The target is large ribosomal subunit protein uL23, from Bacteria candidate phyla.

Target sequence: MENKEIMLKPVISEKSYTLANASNKYVFSVDTGVNKIEIKKAVESKYKVKVLDVNTVVRPGKRTRDWKTNKSSRKSDTRKAIVTLKKGDKIDEFLNI

Starting antibody Fv, numbered sequentially along each chain: VH: QVQLQESGPGLVKPSETLSLTCTVSGFSISDSGWHWVRQAPGKGLEWLGVIGRKGRTSYNTPFTSRLTISVDTSKNQFSLKLSSVTAADTAVYYCARQGKYGSLHWGQGTLVTVSS VL: EIVLTQSPDFQSVTPKEKVTITCRASQSVLKNLHWYQQKPDQSPKLLIKHASTLQSGIPSRFSGSGSGTDFTLTINSLEAEDAATYYCQQGILLPVTFGQGTKLEIK

The predicted pose of the binder on its target:
């Protein structure tokens, strides 16, 4: 693995916007194969901030049903990372009002 | 009544540093984020960067090596310096206050021409 | 970076007709989408804040709608003074980005 690219996709929702503004917690969507240490390093490198904590939540893939066979299948799981920053640090790329 | 007024030289020579000041009245500069945006003649709007309430700056990617935004709270002013300018930097430069939901409240604009 | 694409780029319009300008974002900006009017040699003027909130002093013929990625600015009965360039702007993430602009002219 020469240059593992860790995708940090900001999650934009009313809840995530509130977390950033009120609690200095930032929500990202990441692949399920990315661990907390990798997420911490990626956020610190990209935004030049100190990360105190990373919490992850797996969103189970949505169940789908094949109409021909009546068999169920599931979409790939997704993962959200909630990243807590050192007091005084902000990810200014999230415009907080 | 919040007012923003850009000031600085209207003519800058190539390779030199473009320097502008935005004077803010009717609002404390420490209470908001402050943006610079430019518009080349006949072209669209291009965001340059912002300085936040705590002095943290964020610059648009093409300008990260050349752009500096700073604040002077004693004068209620913020400033832009753009180094190593070329004719491509000729534009009207606007300062702006960050409003609710990331809206912008614009100054009057000042034309800066880069020419020998 | 969030790309905003306006449509159309240019429109020549007869007075009193309805004008619709669209802005599409490359990813959700919630309702943090703002509309500006810019007349020649003037700074941009905020018309609509937060997708749909009409700013004080702006005629009621202007309205805005949308959320997420698809937004519309409407001028219900165009007046001659509305000839200008219109820009959308997202205010959810840095870098701040603008649509490319829509120029309205009067026939």
């Amino acid at each position: 693995m020469e240059n593992k690219e860790i995708m940090l996709k900001p999650v934009i929702s009313e809840k995530s916007y509130t977390l950033a503004n009120a609690s200095n917690k930032y929500v990202f969507s990441v692949d399920t194969g990315v661990n907390k240490i990798e997420i911490k390093k990626a956020v610190e490198s990209k935004y030049k901030v100190k990360v105190l904590d990373v919490n992850t939540v797996v969103r189970p893939g949505k169940r789908t049903r094949d109409w021909k066979t009546n068999k169920s299948s599931r979409k790939s799981d997704t993962r959200k990372a909630i990243v807590t920053l050192k007091k005084g640090d902000k990810i200014d790329e999230f415009l907080n009002i | 009544q919040v007012q923003l007024q850009e000031s600085g030289p209207g003519l800058v020579k190539p390779s030199e540093t473009l320097s502008l000041t935005c004077t803010v009245s009717g609002f404390s500069i420490s209470d908001s984020g402050w943006h610079w945006v430019r518009q080349a003649p006949g072209k669209g709007l291009e965001w340059l960067g912002v300085i936040g309430r705590k002095g943290r700056t964020s610059y648009n990617t093409p300008f990260t090596s050349r752009l500096t935004i700073s604040v002077d709270t004693s004068k209620n002013q913020f400033s832009l310096k753009l180094s190593s300018v070329t004719a491509a930097d000729t534009a009207v430069y606007y300062c702006a206050r960050q409003g609710k939901y990331g809206s912008l409240h614009w100054g009057q604009g000042t034309l800066v021409t880069v020419s020998s | 970076e969030i790309v905003l694409t306006q449509s159309p780029d240019f429109q020549s319009v007869t007075p009193k007709e309805k004008v619709t300008i669209t802005c599409r974002a490359s990813q959700s900006v919630l309702k943090n989408l703002h509309w500006y009017q810019q007349k020649p040699d003037q700074s941009p003027k905020l018309l609509i804040k937060h997708a749909s909130t009409l700013q004080s002093g702006i005629p009621s013929r202007f309205s805005g709608s949308g959320s997420g990625t698809d937004f519309t600015l409407t001028i219900n009965s165009l007046e001659a003074e509305d000839a200008a360039t219109y820009y959308c702007q997202q205010g959810i993430l840095l870098p701040v980005t603008f649509g490319q602009g829509t120029k309205l002219e009067i026939k």

All structures and binding effects described here come from computation rather than measurement.

## Candidate 1: heavy R56N

Heavy R56N, in CDR-H2, has a neutral predicted effect. The arginine forms a salt bridge with target Asp92 and a hydrogen bond to the backbone of target Tyr47. Asparagine gives up both and hydrogen-bonds to target Glu93, while heavy Arg53 takes over the pairing with Asp92. That handover may explain why losing a charge costs so little. The starting design remains the parent.

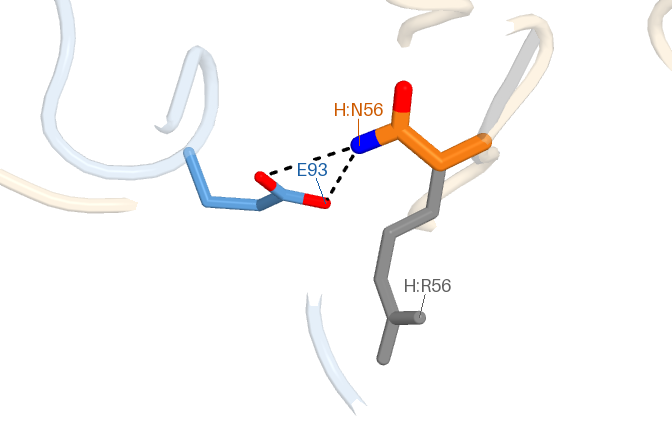
Heavy R56N beside target Glu93, with the old binder laid onto the new pose, the old side chain gray, the new one orange and the target residue blue. Each close-up shows one of several predicted models, with close polar atoms joined by dashes; the text follows the consensus of the predictions, so the two can differ.

## Candidate 2: light L30I/L93D

Light L30I/L93D is far inferior to the parent by the score and is dropped. In the parent, light Leu30 in CDR-L1 rests against target Ile12 and Ser13, and light Leu93 in CDR-L3 meets target Pro10, Ile12 and Phe94. The candidate cannot be placed reliably, so its contacts are unknown. Burying aspartate among nonpolar residues is a plausible cost, but the isoleucine may also contribute.

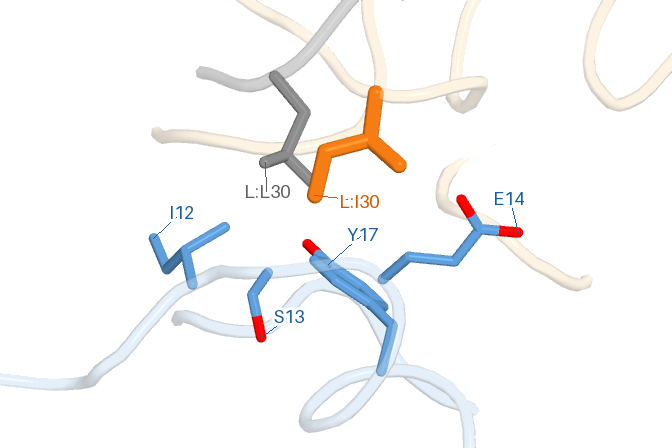
Light L30I with target Ile12, Ser13, Glu14 and Tyr17.

## Candidate 3: light I92K

For light I92K, in CDR-L3, the predicted effect is strongly negative. Light Ile92 lies against target Ile12 and Tyr17, and its backbone hydrogen-bonds to that of target Leu95. No dependable pose emerges with lysine, whose charged tip probably suits this largely hydrophobic patch poorly. Isoleucine stays.

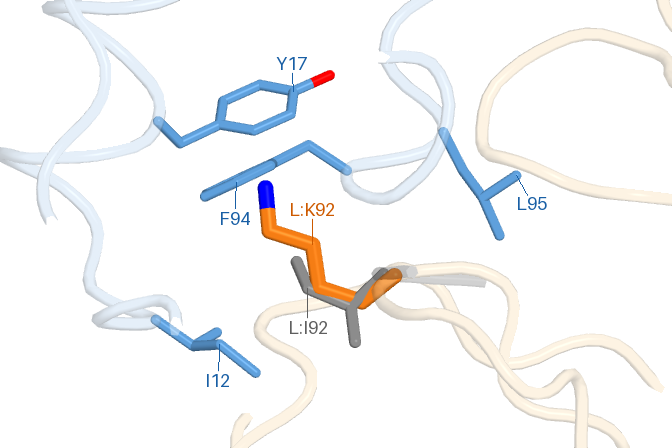
Light I92K among target Ile12, Tyr17, Phe94 and Leu95.

## Candidate 4: light L30D

The replacement light L30D gives a candidate far inferior by the score. It removes the leucine covering target Ile12 and Ser13, and the binding mode becomes uncertain. Aspartate is short and costly to strip of water, so it is likely a poor partner for Ile12. The parent is unchanged.

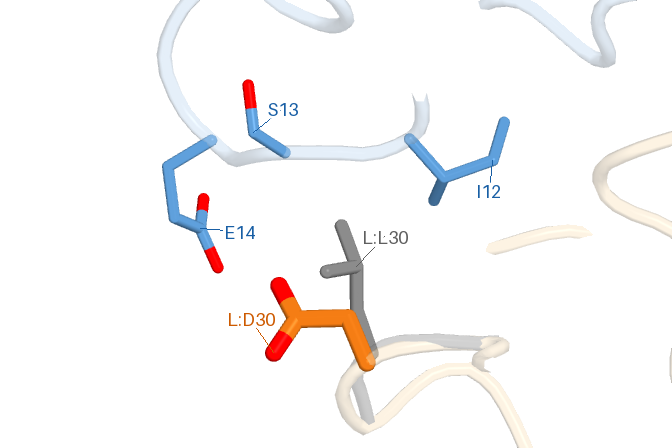
Light L30D laid onto the parent's pose, with target Ile12, Ser13 and Glu14.

## Candidate 5: heavy Y101R

With heavy Y101R, in CDR-H3, the predicted effect is positive. The tyrosine only grazes target Ile97, whereas arginine forms a salt bridge with target Glu14 and lies against target Tyr17. Its long, positively charged side chain seems well suited to an acid next to an aromatic ring. Elsewhere, heavy Arg56 gains a hydrogen bond to the backbone of target Lys48, and light Val96 meets target Leu95. This candidate becomes the parent.

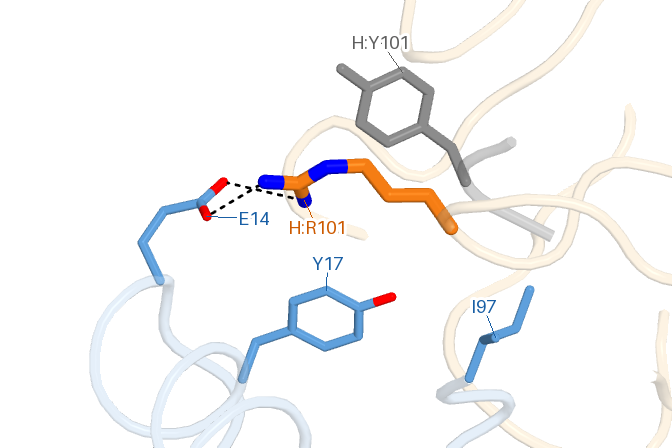
Heavy Y101R with target Glu14, Tyr17 and Ile97.

## Candidate 6: heavy Q98Y/light N32Q

Combining heavy Q98Y/light N32Q has a strongly negative predicted effect. In the parent, heavy Gln98 in CDR-H3 brushes target Leu95, Asn96 and Ile97, and light Asn32 in CDR-L1 just reaches target Tyr17. Both replacements add bulk and may crowd the interface, though there is no trustworthy pose to confirm it. Neither is kept.

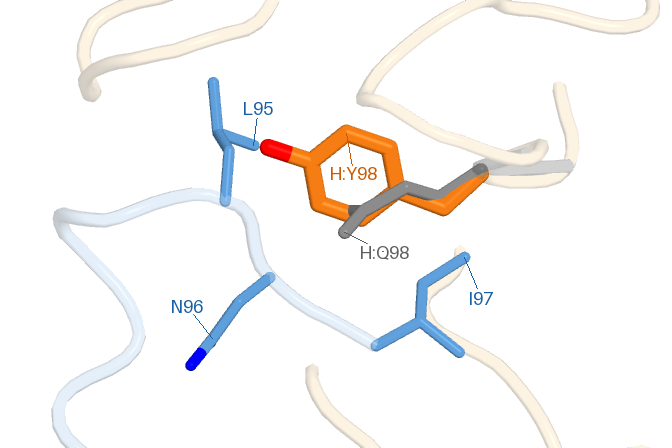
Heavy Q98Y laid onto the parent's pose, with target Leu95, Asn96 and Ile97.

## Candidate 7: heavy R56A/light I92R

By the score, heavy R56A/light I92R is far inferior, and the parent stands. Alanine cannot reproduce the bonds from heavy Arg56 to target Asp92 and the backbone of target Tyr47 and Lys48. Light Arg92 puts a charge where isoleucine meets target Ile12 and Tyr17. The new complex is unresolved, but the result with light I92K suggests that this charge could account for much of the loss.

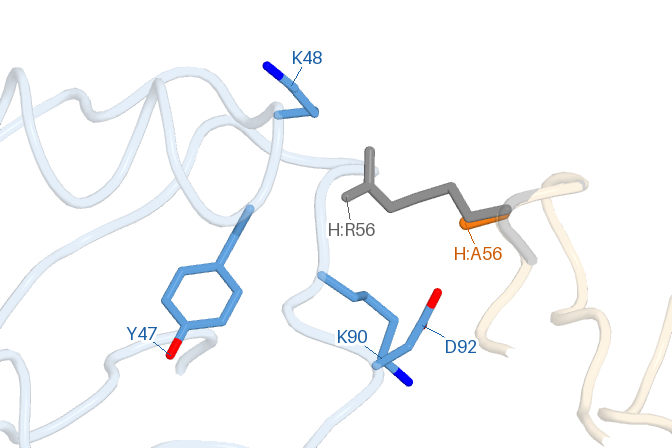
Heavy R56A laid onto the parent's pose, with target Tyr47, Lys48, Lys90 and Asp92.

## Candidate 8: light N32Q

On its own, light N32Q has a negative predicted effect and is not kept. Glutamine turns a marginal contact with target Tyr17 into a hydrogen bond. Heavy Lys54 also gains a salt bridge with target Asp89 and heavy Arg56 settles against target Tyr47, while light Val96 leaves target Leu95. These mostly added contacts do not explain the decline. It is milder than in candidate 6, which suggests that heavy Q98Y adds harm there.

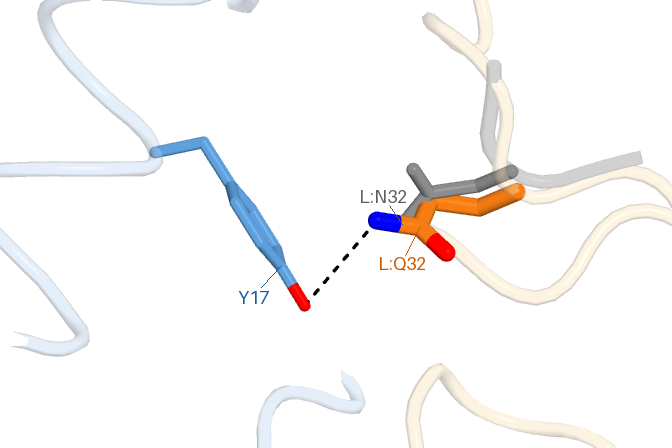
Light N32Q next to target Tyr17.

## Candidate 9: heavy R56K/R101I/light G91I

The predicted effect of heavy R56K/R101I/light G91I is strongly negative. Lysine keeps the charge that heavy Arg56 offers target Asp92, but has fewer hydrogen-bond donors. Heavy Ile101 cannot form the salt bridge with target Glu14, and light Ile91 adds bulk where a CDR-L3 glycine skims target Leu95. With no reliable pose and three simultaneous changes, the cause stays open. All three are discarded.

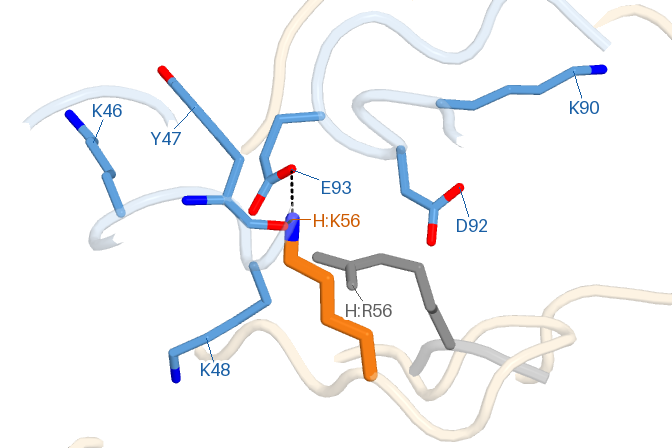
Heavy R56K with nearby target residues, including Tyr47, Lys48 and Asp92.

## Candidate 10: heavy D31P/G52V/light S28V

Heavy D31P/G52V/light S28V is superior by the score and becomes the parent. Neither heavy position has a steady target contact beforehand. Now heavy Pro31 in CDR-H1 grazes target Ile97, and heavy Val52 in CDR-H2 lightly touches target Asp92 and Ile97. Light position 28 in CDR-L1 stays at the fringe of target Ile12, and light Val96 loses its contact with target Leu95.

Such faint contacts hardly explain the gain. Proline and valine restrict backbone motion and may steady the loops, but no single replacement can be credited.

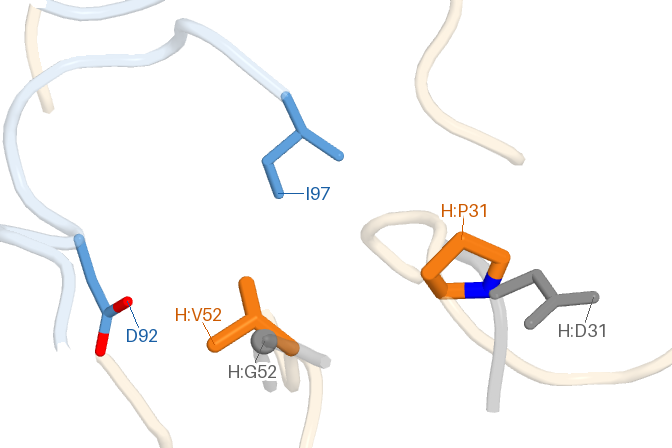
Heavy G52V and D31P with target Asp92 and Ile97.

## Candidate 11: light L30Y/I92W/L93M

Light L30Y/I92W/L93M proves far inferior by the score. In the parent, all three positions close around target Ile12, with light Leu30 and Ile92 also meeting target Tyr17 and light Leu93 meeting target Phe94. The replacements are largely hydrophobic, yet yield no convincing pose. Shape probably matters here too, and the large rings may not fit. The original residues stay.

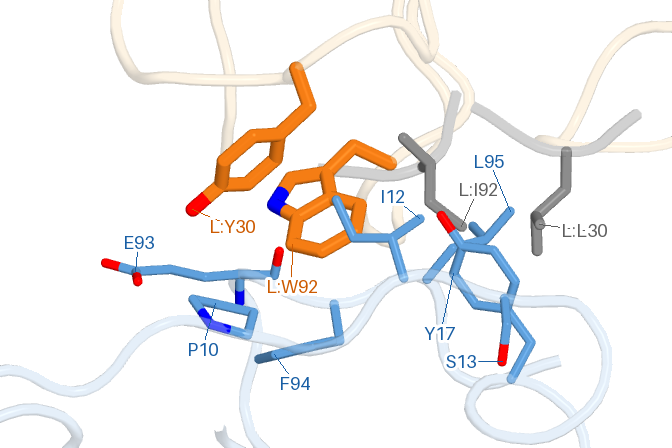
Light I92W and L30Y with the target patch that includes Ile12, Tyr17 and Phe94.

## Candidate 12: heavy S58Q

Heavy S58Q, in CDR-H2, is about level with the parent by the score. Serine scarcely reaches target Asp92, while the longer glutamine rests against it without forming a hydrogen bond. Closer contact alone appears to add little, and the replacement is not adopted.

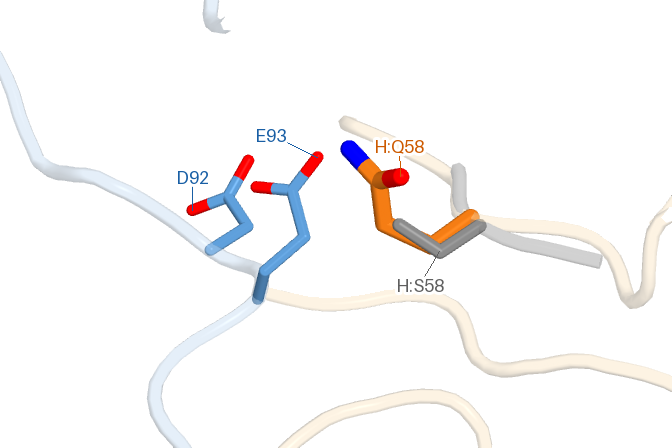
Heavy S58Q beside target Asp92 and Glu93.

## Candidate 13: light N32I

For light N32I, the predicted effect is negative. Asparagine sits at the edge of target Tyr17 and Leu95. Isoleucine makes fuller contact with Tyr17, but heavy Arg101 loses its salt bridge with target Glu14. Since glutamine is also unfavorable here, a larger side chain may disturb neighboring interactions, whatever its polarity. Asparagine is retained.

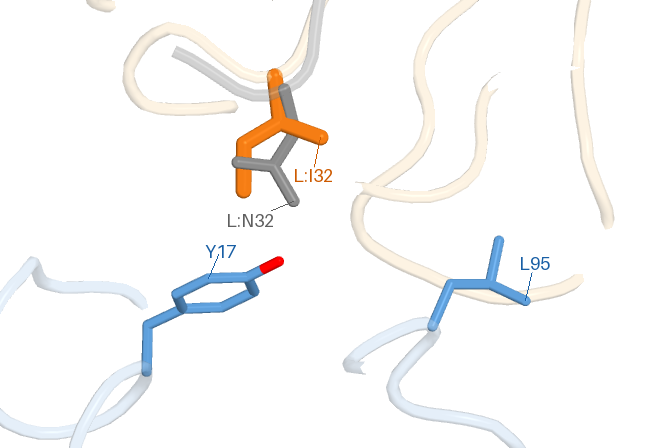
Light N32I with target Tyr17 and Leu95.

## Candidate 14: heavy S58H/S103T

Together, heavy S58H/S103T have a positive predicted effect, and both pass into the new parent. Where serine only brushes target Asp92, heavy His58 lies against it and forms a hydrogen bond. Heavy position 103, in CDR-H3, has no steady target contact before or after. The hydrogen bond, which glutamine at 58 lacks, is a plausible source of the gain, although an indirect contribution from threonine cannot be excluded.

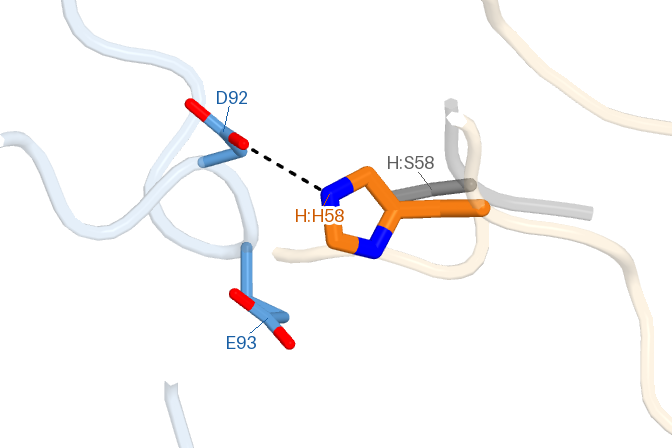
Heavy S58H beside target Asp92 and Glu93.

## Candidate 15: heavy G33D/R101F

With heavy G33D/R101F, the predicted effect is neutral, so the parent is kept. Heavy Gly33 in CDR-H1 skims target Ile97, while aspartate makes no lasting contact. Phenylalanine gives up the arginine's contacts with target Glu14 and Tyr17, but its backbone hydrogen-bonds to target Asn96. Light Leu93 gains contact with target Pro10, and heavy Arg56 loses its bonds to the backbone of target Tyr47 and Lys48. Gains and losses may cancel, suggesting that the Glu14 salt bridge is not indispensable.

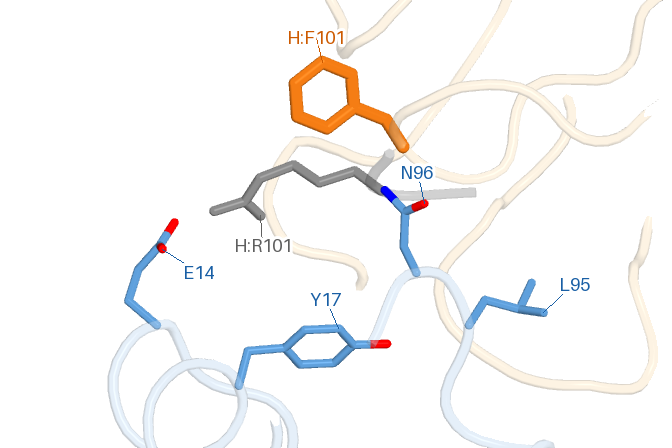
Heavy R101F with target Glu14, Tyr17, Leu95 and Asn96.

## Candidate 16: heavy K100N

By the score, heavy K100N in CDR-H3 is roughly equivalent to the parent. Lysine and asparagine each make only glancing contact with target Ile97, so the charge here seems to matter little. Lysine stays.

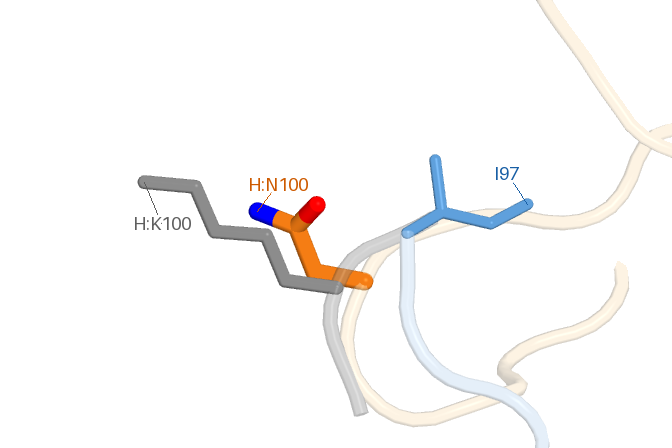
Heavy K100N near target Ile97.

## Candidate 17: heavy V52Q

The candidate carrying heavy V52Q is inferior by the score. Glutamine sits against target Asp92, as valine now does, but heavy His58 loses its hydrogen bond to that residue and gains contact with target Glu93. The longer, polar side chain may disturb the histidine's placement. Valine is retained.

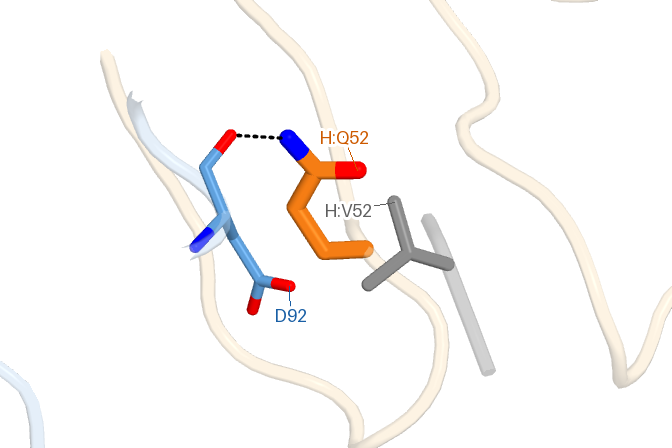
Heavy V52Q beside target Asp92.

## Candidate 18: light G91P

Light G91P has a negative predicted effect and is set aside. Glycine faintly contacts target Leu95, and proline instead grazes target Ile97. Light Ile92 shifts from target Tyr17 to Leu95, heavy Arg101 trades its salt bridge with target Glu14 for a hydrogen bond to Tyr17, and heavy Val52 parts from target Asp92. Proline's constrained backbone may reshape CDR-L3, with consequences across the interface.

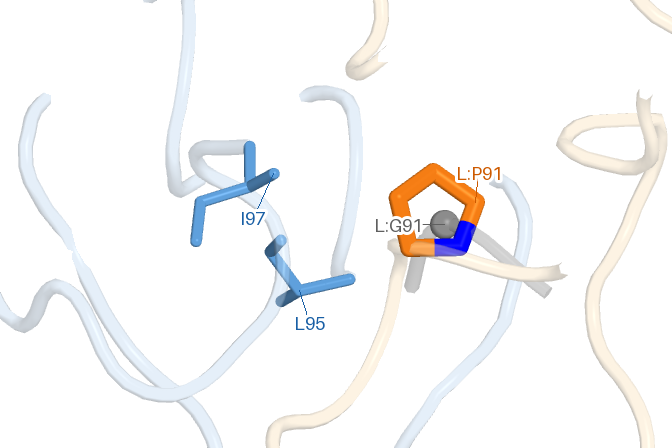
Light G91P with target Leu95 and Ile97.

## The resulting design and what the target wants

The best design overall is candidate 14, which carries heavy D31P/G52V/S58H/Y101R/S103T and light S28V. It is far superior to the start by the score, and its interface is predicted with moderate confidence.

Final sequence: VH: QVQLQESGPGLVKPSETLSLTCTVSGFSISPSGWHWVRQAPGKGLEWLGVIVRKGRTHYNTPFTSRLTISVDTSKNQFSLKLSSVTAADTAVYYCARQGKRGTLHWGQGTLVTVSS VL: EIVLTQSPDFQSVTPKEKVTITCRASQVVLKNLHWYQQKPDQSPKLLIKHASTLQSGIPSRFSGSGSGTDFTLTINSLEAEDAATYYCQQGILLPVTFGQGTKLEIK

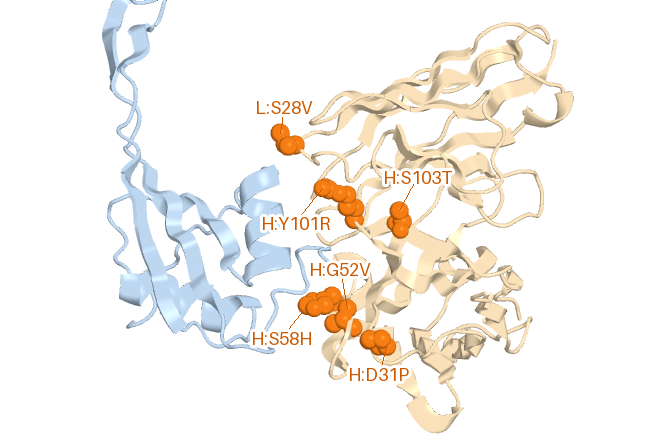
The whole final complex, with the target pale blue, the binder pale orange and the side chains that differ from the start as orange spheres.

The predictions favor medium-sized aliphatic side chains around target Ile12, Tyr17 and Phe94, supplied by light Leu30, Ile92 and Leu93. Alongside them, light Ile92 and Leu94 pair backbone to backbone with target Leu95 and Glu93, respectively. Nearby, small residues are preferred: glycine at light 91 and asparagine at light 32.

Around target Asp92, the favored arrangement combines a positive charge from heavy Arg56, a hydrogen-bond partner in heavy His58 and a compact heavy Val52. Heavy Arg53 extends the interface to target Gly88 and Lys90, and heavy Gln98 rests on target Ile97. At heavy 101, arginine is preferred to tyrosine and engages target Glu14 and Tyr17. The salt bridges from heavy 56 and 101 both appear exchangeable when other contacts compensate.

The predictions argue against charged residues in the light-chain hydrophobic cluster, against enlarging several of its members at once, and against glutamine at heavy 52 or, probably, tyrosine at heavy 98. An added contact does not by itself improve predicted binding, so each replacement should also be judged by what happens to its neighbors.